Client: Our target is a Helicobacter transport-associated OB type 1 domain-containing protein, shown as what may be a single domain: MNQLIGEIVAIKEAEGIAFIKVQGEGFVLGVMTLRGGLGVGERVRASFKESDVMVAHKQSEKISARNKFLSPIFSITHNEVLARVKFEFCGGEISSLISYEACKELGIEVGEEFFWFVKSNEIILERLG

The starting nanobody is: QVQLVESGGGLVQAGGSLRLSCAASGNTKSSDIRGWYRQTPGSQRELVATIDLDGPDYAGNTNYVDSVKGRFTISGDNAKNTVYLQMSSLKPEDTAVYYCNLVLLNIKTGRFYNYWGQGTQVTVSS

The two are predicted to dock like this:
Amino acid sequence: MNQLIGEIVAIKEAEGIAFIKVQGEGFVLGVMTLRGGLGVGERVRASFKESDVMVAHKQSEKISARNKFLSPIFSITHNEVLARVKFEFCGGEISSLISYEACKELGIEVGEEFFWFVKSNEIILERLG
Amino acid sequence: QVQLVESGGGLVQAGGSLRLSCAASGNTKSSDIRGWYRQTPGSQRELVATIDLDGPDYAGNTNYVDSVKGRFTISGDNAKNTVYLQMSSLKPEDTAVYYCNLVLLNIKTGRFYNYWGQGTQVTVSS
């Protein structure tokens, strides 16, 4: 489970859905959720599964994800089926769990920068405190 | 390369008004969120208000912490690359150094960067 700490800096609603911006050190996350008691200025933990993190080559320019980041890879562990790819991100780490075949096909290597991204509706916010 | 300059702070009586300005210079084409924070001695810097700059024709989603709702208004002037904080019905509790913030999106990396001004003192006397 990936976790990032931030502060809610914007909330807007459209058609019963809230879009929330969470700002941390060096990032802003967009989170799409049902309305539920969070307010501007609150500190939150943003959590998302490593299996919900997708990876793309750094030359991929047509990724429409709201939460898209270019980060260096520092660890790749795998078996014959799965690969766990770890990125350095904002003083911490983000993990992505993808097929080993996709890892090889993308040419994922330690020390190289790749995009990782996660959909706004796959992020869960929890109030800290 | 982005610089923020606050102005408009000062001494005012309780119930009075002030307008803070934050002029930005440098490359701000990718800026996403601008805001005002405030800090009193011995405390962490606290969010006051934000303005969300989405899309090419900025209409602005504004957000406020509860303690300033109805009293403060954040607005922007794209022609001057400036945001404002109109403060009305000021209370002694609003006394603080006010800092302008700009969050810049790096479109190549998807990373956001924070820029801060030097701060402007607001003092509300009773």
């Amino acid at each position: 489970m990936n976790q990032l700490i931030g502060e809610i800096v914007a909330i807007k609603e459209a058609e019963g859905i809230a879009f929330i911006k969470v700002q941390g050190e060096g990032f802003v996350l967009g989170v799409m959720t049902l309305r539920g008691g969070l307010g501007v200025g609150e500190r939150v933990r943003a959590s998302f599964k490593e299996s919900d993190v997708m990876v793309a080559h750094k030359q991929s320019e047509k990724i429409s994800a709201r939460n898209k980041f270019l980060s260096p890879i520092f660890s790749i562990t795998h078996n014959e089926v799965l690969a766990r790819v770890k990125f350095e991100f904002c003083g911490g780490e983000i993990s992505s769990l993808i097929s080993y075949e996709a890892c090889k096909e993308l040419g994922i290597e330690v020390g190289e920068e790749f995009f990782w991204f996660v959909k706004s509706n796959e992020i869960i916010l929890e109030r800290l405190g | 390369q982005v610089q923020l300059v606050e102005s408009g702070g000062g001494l005012v009586q309780a119930g009075g008004s002030l307008r803070l300005s934050c002029a930005a210079s440098g490359n701000t084409k990718s800026s996403d969120i601008r805001g005002w924070y405030r800090q009193t001695p011995g405390s962490q810097r606290e969010l006051v208000a934000t303005i969300d700059l989405d899309g090419p024709d900025y209409a602005g989603n504004t957000n406020y912490v509860d303690s300033v709702k109805g009293r403060f208004t954040i607005s922007g002037d794209n022609a001057k690359n400036t945001v404002y904080l109109q403060m009305s019905s000021l209370k002694p509790e609003d006394t603080a150094v006010y800092y302008c913030n700009l969050v810049l999106l790096n479109i190549k990396t998807g990373r956001f960067y924070n820029y801060w001004g030097q701060g402007t003192q607001v003092t509300v006397s009773s």

Where does it sit?

Consultant: Mostly on the target's strands, around Glu7 to Lys12, Lys21 to Val28 and Leu70. The binder's Asp32 in CDR1 and Asp52 and Asp54 in CDR2 form salt bridges with target lysines. Framework residues Asn61 and Asn63 hydrogen-bond to the target's Ile11 backbone, while CDR3 reaches target Gln23, Gly26 to Val28 and Leu70. Numbering is sequential along each chain, not an antibody scheme. All structures and binding effects here are predictions, not experimental findings.

Client: Take the best design so far as the template for each candidate. What does p.Thr50Ser do? This CDR2 threonine rests against target Val9 and hydrogen-bonds to its backbone.

Consultant: Predicted affinity is about the same, so the template stays. Serine keeps the hydrogen bond but loses the packing, suggesting that the methyl group is dispensable.

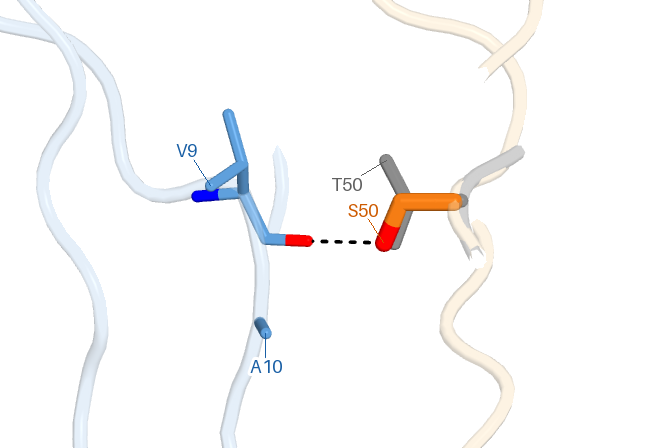
Close-up of p.Thr50Ser by target Val9 and Ala10, with the old side chain gray, the new one orange and target residues blue. Dashes in these pictures mark polar contacts in a single prediction; the discussion ignores those that don't recur across predictions.

Client: What about p.Ser31Ala with p.Asn114Thr? Ser31 in CDR1 has no steady contact, and Asn114 in CDR3 hydrogen-bonds to target Gln23.

Consultant: The pair is predicted to strengthen binding and becomes the template. Thr114 keeps that bond and Ala31 still has no steady partner, so the contacts don't explain the gain.

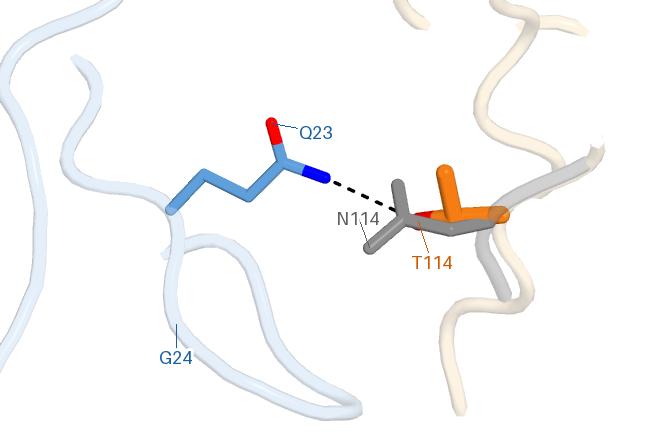
The p.Asn114Thr substitution beside target Gln23 and Gly24.

Client: Consider p.Asp54Glu, p.Val103Ile, p.Gly110Ser and p.Phe112Arg. Asp54 pairs with target Lys12. In CDR3, Val103 grazes target Gln23 and Val28, Gly110 grazes Lys68 and Phe69, and Phe112 lies against Phe27, Val28 and Phe69.

Consultant: The predicted effect is neutral, and none is kept. Glu54 loses the salt bridge. Ile103 packs against target Gln23 and Val28, Ser110 bonds to the Lys68 backbone, and Arg112 covers Phe27 and Val28 with a backbone bond to Gly26. Gains and losses may cancel.

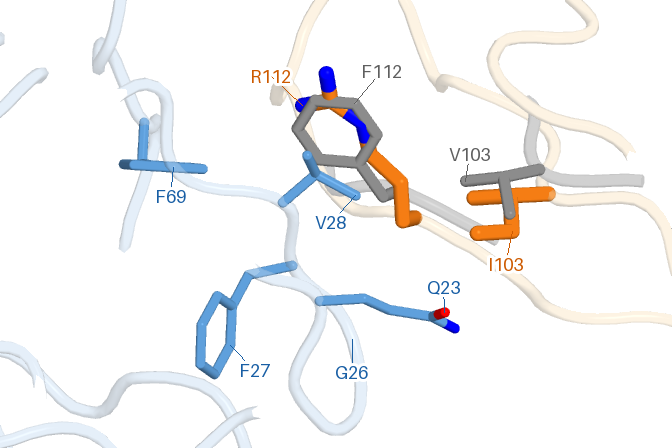
The p.Phe112Arg and p.Val103Ile substitutions among target Gln23, Gly26, Phe27, Val28 and Phe69.

Client: And p.Ile33Gln with p.Thr50Trp? Ile33 in CDR1 lies against target Val9 and Lys21, and Thr50 also meets Val9.

Consultant: Predicted affinity is far lower, and no reliable pose emerges. Tryptophan may be too large for a position so near the target's backbone, and glutamine makes a hydrophobic contact polar. Either could be responsible, and both are dropped.

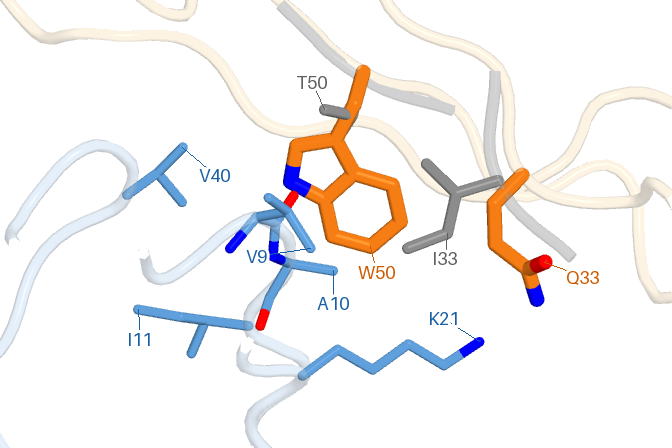
The p.Thr50Trp and p.Ile33Gln variant laid onto the template's pose, near target Val9, Ala10 and Lys21.

Client: How does p.Ile33Val fare alone, at that same contact with target Val9 and Lys21?

Consultant: It is predicted to weaken binding, so isoleucine stays. Valine, one carbon shorter, only brushes target Lys21. The lost packing is the likely cost in this template.

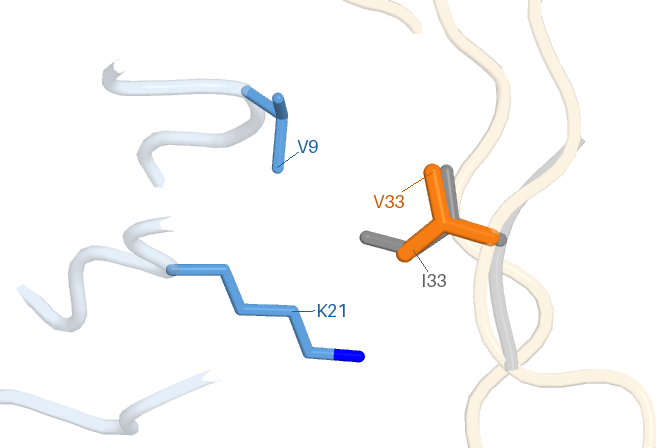
The p.Ile33Val substitution beside target Val9 and Lys21.

Client: What of p.Phe112Leu and p.Thr114Val? Phe112 covers target Phe27, Val28 and Phe69, and Thr114 bonds to Gln23.

Consultant: Predicted affinity hardly moves, and the template stands. Leu112 packs along target Gly26 to Val28, while Val114, lacking a hydroxyl, loses the hydrogen bond. Neither the ring nor that bond appears essential.

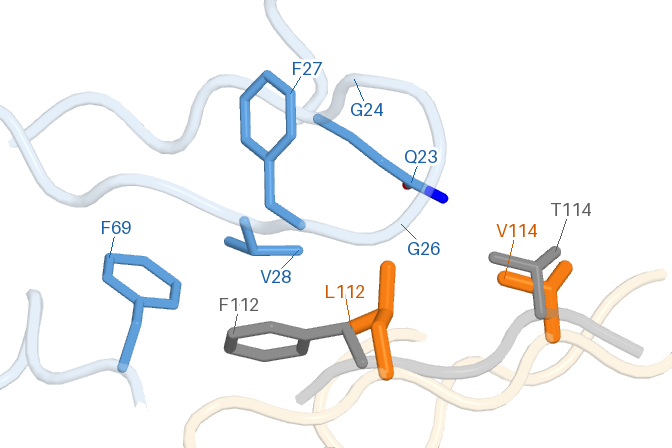
The p.Phe112Leu and p.Thr114Val substitutions near target Gln23, Gly26, Phe27, Val28 and Phe69.

Client: Suppose we combine p.Asp52Gln and p.Asp54Pro. Asp52 touches target Ala10 and pairs with Lys21, and Asp54 pairs with Lys12.

Consultant: That is predicted to impair binding severely, with no trustworthy pose, so both aspartates stay. Two negative charges facing lysines disappear at once, and proline may also distort CDR2.

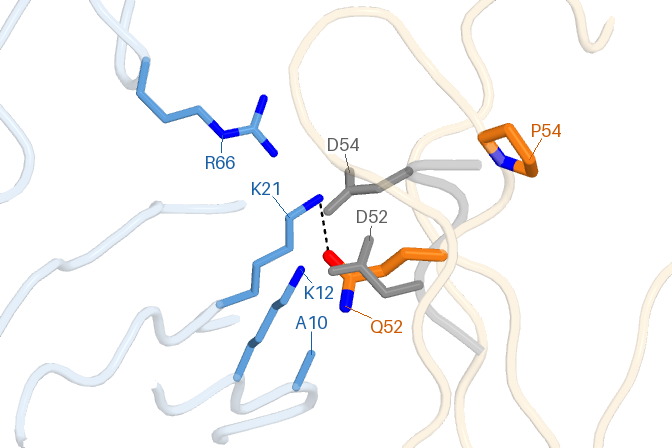
The p.Asp52Gln and p.Asp54Pro substitutions with target Ala10, Lys12 and Lys21.

Client: Arg111 in CDR3 has no steady target contact. What does p.Arg111Leu do?

Consultant: Predicted affinity is essentially unchanged, and arginine remains. Leucine reaches target Phe89, but the binder's Phe112 loses touch with target Phe69, so this may be an even trade.

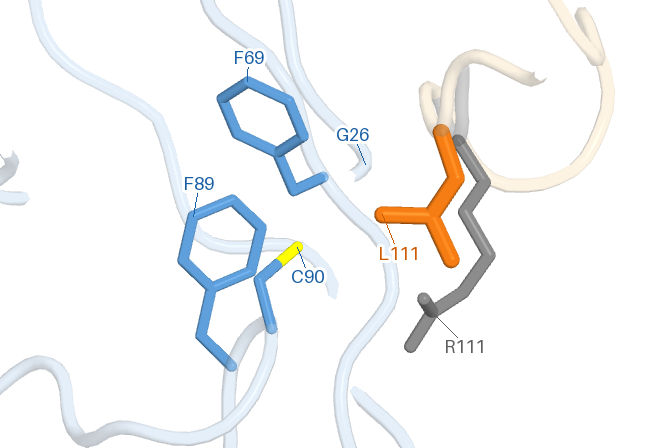
The p.Arg111Leu substitution near target Phe69, Phe89 and Cys90.

Client: Now take p.Ile33Val, p.Asp52Trp, p.Thr109Ala and p.Thr114Ser. Ile33 meets target Val9 and Lys21, Asp52 meets Ala10 and Lys21, and Thr114 bonds to Gln23. Thr109 in CDR3 packs against target Leu70, and their backbones hydrogen-bond.

Consultant: The predicted effect is strongly negative, and the set is discarded. Trp52 spreads over target Ala10, Lys12, Phe19 and Lys21 without a salt bridge, and Ser114 keeps its bond. Val33 only skims target Lys21, and Ala109 lets go of Leu70. These losses may add up, but none can be singled out.

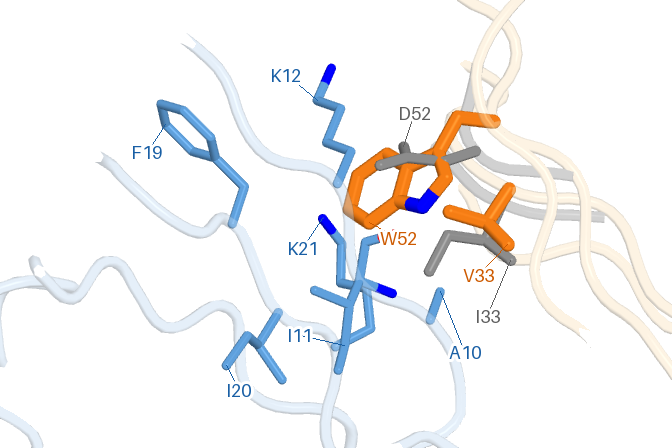
The p.Asp52Trp and p.Ile33Val substitutions, with the old binder laid onto the new pose, by target Ala10, Lys12, Phe19 and Lys21.

Client: How about p.Asp32Asn, p.Val103Ile, p.Gly110Ala and p.Arg111Val? Asp32 pairs with target Lys21. Val103 lightly touches Gln23 and Val28, Gly110 lightly touches Lys68 and Phe69, and Arg111 has no steady partner.

Consultant: Predicted affinity is lower, so the template holds. Ile103 packs against target Gln23, while Ala110 and Val111 make only glancing contacts. Neutral Asn32 loses target Lys21, and the binder's Thr109 loses its backbone bond to Leu70. Either loss could contribute.

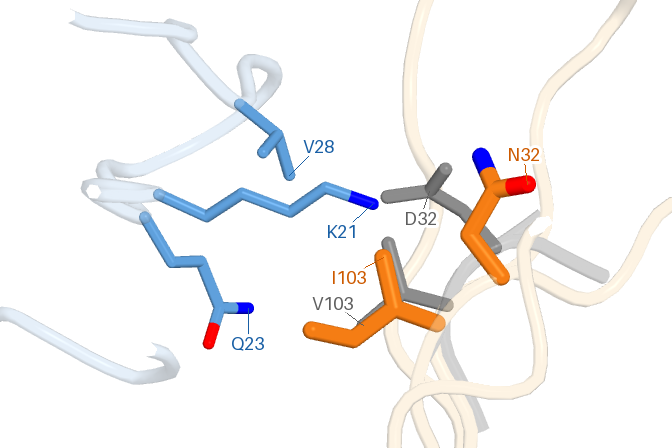
The p.Val103Ile and p.Asp32Asn substitutions near target Lys21, Gln23 and Val28.

Client: What happens with p.Asp32Ile, p.Thr50Met, p.Asp54Gln and p.Thr109Asn? The old residues engage target Lys21, Val9, Lys12 and Leu70, respectively.

Consultant: They are predicted to weaken binding greatly, leaving no dependable pose, and none is kept. Removing two salt bridges and a hydrogen-bonding hydroxyl while altering the contact with target Leu70 probably disturbs too much at once.

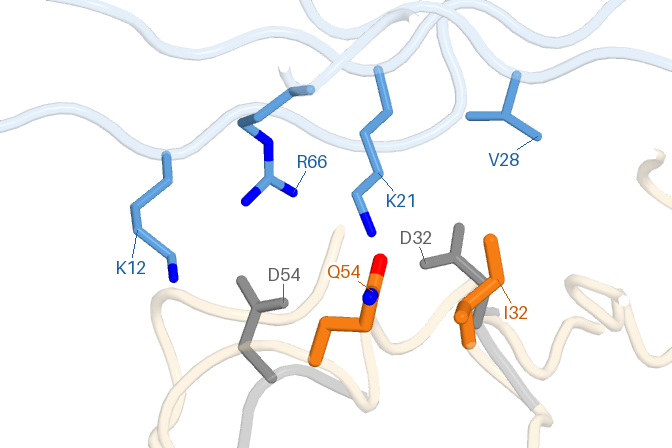
The p.Asp54Gln and p.Asp32Ile substitutions, laid onto the template's pose, near target Lys12, Lys21 and Val28.

Client: And p.Asp52Leu with p.Gly110Ile? Asp52 contacts target Ala10 and Lys21, and Gly110 just brushes Lys68 and Phe69.

Consultant: Predicted affinity is much lower, and the template stays. Leu52 keeps the packing but not the salt bridge, and Ile110 presses against target Phe69. The pose shifts and the binder's Thr109 loses target Leu70 altogether, perhaps because a bulky, branched neighbor displaces the loop.

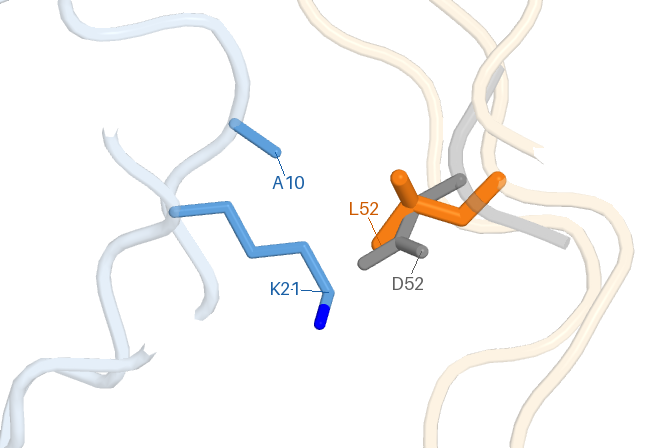
The p.Asp52Leu substitution beside target Ala10 and Lys21.

Client: What about p.Arg111Phe, where the arginine still has no steady partner?

Consultant: This is predicted to improve binding and becomes the template. The ring settles against target Phe69, Phe89 and Cys90, although the binder's Phe112 gives up Phe69. A broad aromatic side chain probably fills this hydrophobic patch better than leucine, which reaches only Phe89.

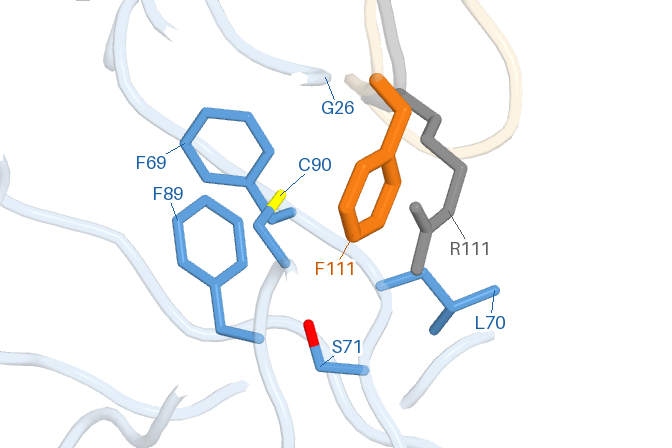
The p.Arg111Phe substitution among target Phe69, Phe89 and Cys90.

Client: Consider p.Asp32Tyr, p.Asp52Trp, p.Val103Leu and p.Phe112Val. Both aspartates pair with target Lys21, and Val103 grazes Gln23 and Val28. Phe112 covers target Phe27 and Val28, with a backbone bond to Gly26.

Consultant: The predicted effect is neutral, so the template is retained. Tyr32 hydrogen-bonds to target Lys21 and packs against it and Val28, while Trp52 lies against Lys12 and Lys21. Leu103 meets target Gln23, and Val112 keeps the old contacts. Aromatic packing along the lysines may make up for the two lost salt bridges.

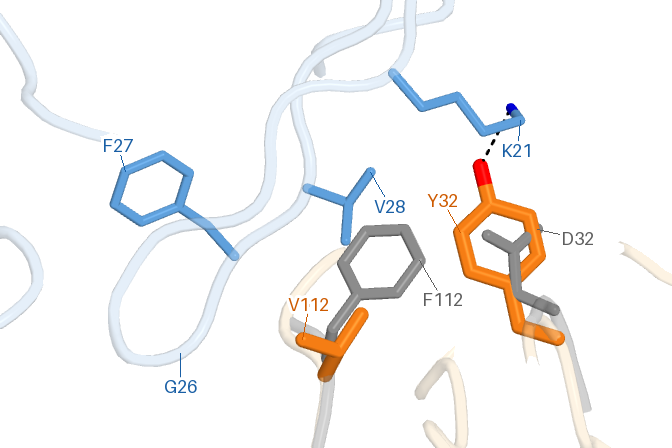
The p.Phe112Val and p.Asp32Tyr substitutions by target Lys21, Gly26, Phe27 and Val28.

Client: Gly55 in CDR2 has no steady contact. Does p.Gly55Asp matter?

Consultant: Predicted affinity stays about level, and glycine remains. The aspartate finds no steady partner either, so its charge is probably too remote to help.

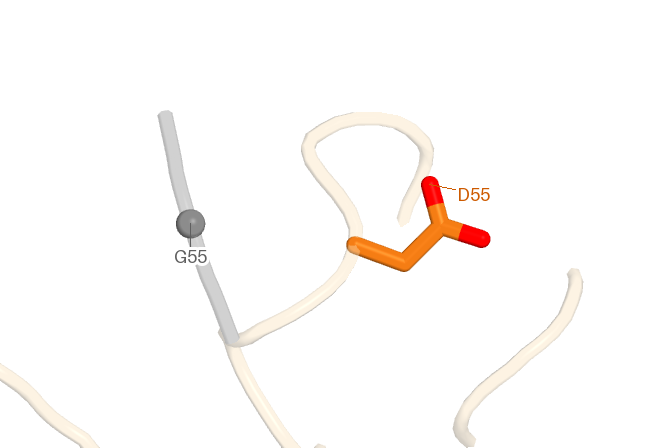
The p.Gly55Asp substitution, with the old binder laid onto the new pose and no target residue close enough to draw.

Client: What of p.Ile33Val, p.Leu105Ile, p.Ile107Pro and p.Phe112Ala? Ile33 meets target Val9 and Lys21, and Phe112 meets Gly26, Phe27 and Val28. Leu105 and Ile107 in CDR3 have no steady contacts.

Consultant: The predicted effect is positive, and all four enter the template. Ile105 now packs against target Val28, which Ala112 vacates while keeping Phe27 and the Gly26 backbone bond. Pro107 has no steady contact but may stiffen the loop. Val33 touches only lightly and is unfavorable alone in an earlier template, so the others may offset it. No single substitution can be credited.

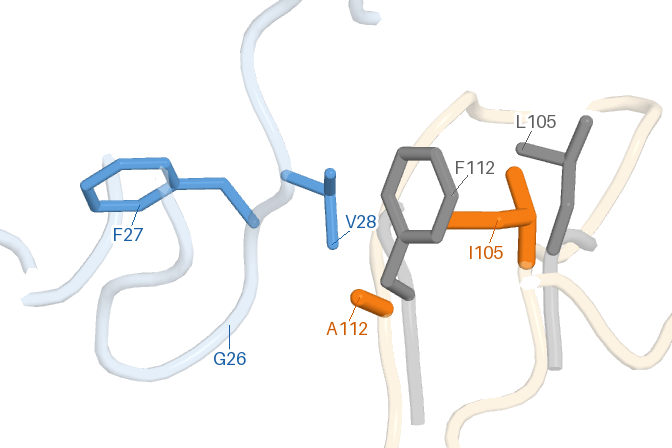
The p.Phe112Ala and p.Leu105Ile substitutions beside target Gly26, Phe27 and Val28.

Client: How does p.Asp32Glu affect the residue that pairs with target Lys21?

Consultant: There is no clear change in predicted affinity, and aspartate stays. Glutamate keeps the salt bridge, suggesting that this exposed pairing tolerates an extra carbon.

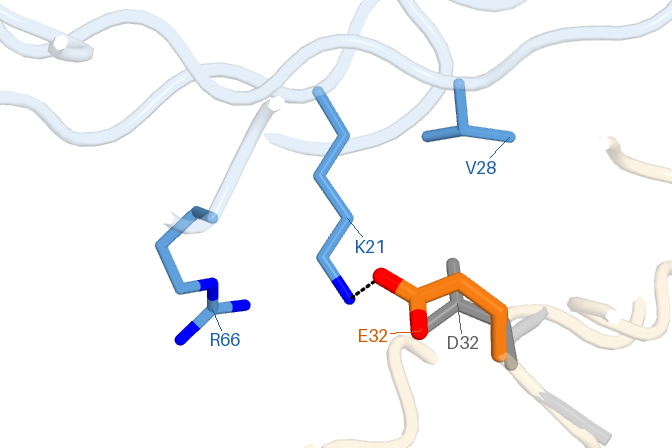
The p.Asp32Glu substitution near target Lys21 and Val28.

Client: And p.Asp32Arg, p.Asp54Arg, p.Gly110Glu and p.Ala112Asp? The aspartates pair with target Lys21 and Lys12, Gly110 grazes Lys68 and Phe69, and Ala112 meets Gly26 and Phe27.

Consultant: Together they are predicted to impair binding drastically, with no credible pose, and are set aside. The arginines probably repel the target's lysines, while the new acids would lie beside its phenylalanines.

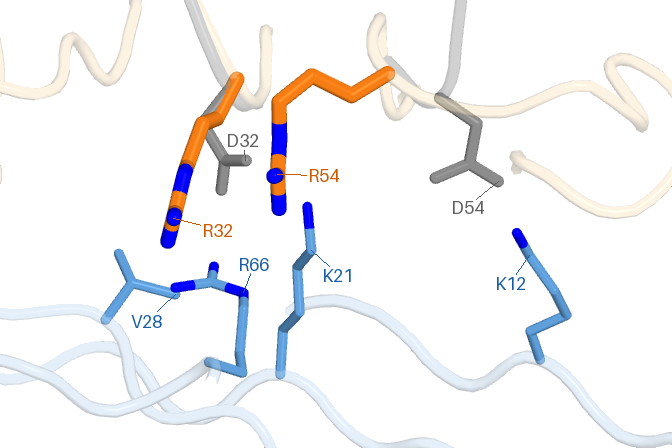
The p.Asp32Arg and p.Asp54Arg substitutions, laid onto the template's pose, near target Lys12 and Lys21.

Client: Which design comes out best overall?

Consultant: The template carrying p.Ser31Ala, p.Ile33Val, p.Leu105Ile, p.Ile107Pro, p.Arg111Phe, p.Phe112Ala and p.Asn114Thr. Its predicted affinity is far higher than the starting design's, and its interface is modelled with confidence.

Its sequence is: QVQLVESGGGLVQAGGSLRLSCAASGNTKSADVRGWYRQTPGSQRELVATIDLDGPDYAGNTNYVDSVKGRFTISGDNAKNTVYLQMSSLKPEDTAVYYCNLVLINPKTGFAYTYWGQGTQVTVSS

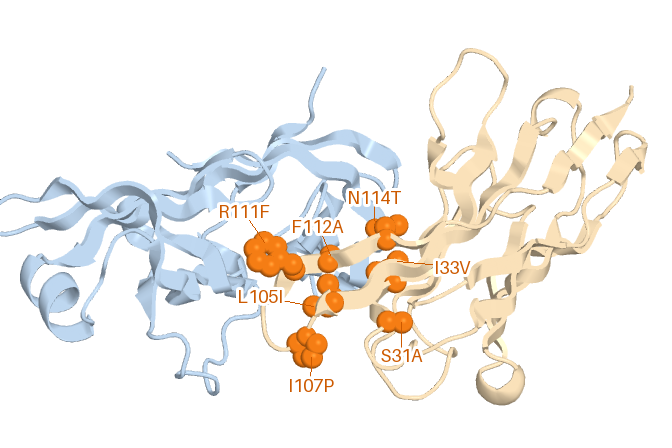
The whole final complex, with the target pale blue, the binder pale orange and side chains that differ from the start as orange spheres.

Client: So what does this target want from a binder?

Consultant: The predictions favor acids at binder positions 32, 52 and 54, facing target Lys21 and Lys12, though aromatics at 32 and 52 are tolerated together in one candidate. They favor a small hydroxyl side chain at 50 for the target's Val9 backbone. The framework's Leu47, Asn61 and Asn63, never varied, supply further contacts along that strand.

In CDR3, the clearest single predicted gain is an aromatic ring at 111, against target Phe69, Phe89 and Cys90. The favored design also has Ile105 on target Val28, Thr114 at Gln23 and Thr109 on Leu70, and every candidate that loses the Leu70 backbone bond fares worse. Position 112 accepts varied side chains, probably because its bond to target Gly26 uses the backbone.

On evidence from combined substitutions, the predictions disfavor positive charges facing the target's lysines, removing acids without replacement contacts, large side chains at 50, and bulk at 110 that might pull the binder's Thr109 away from target Leu70.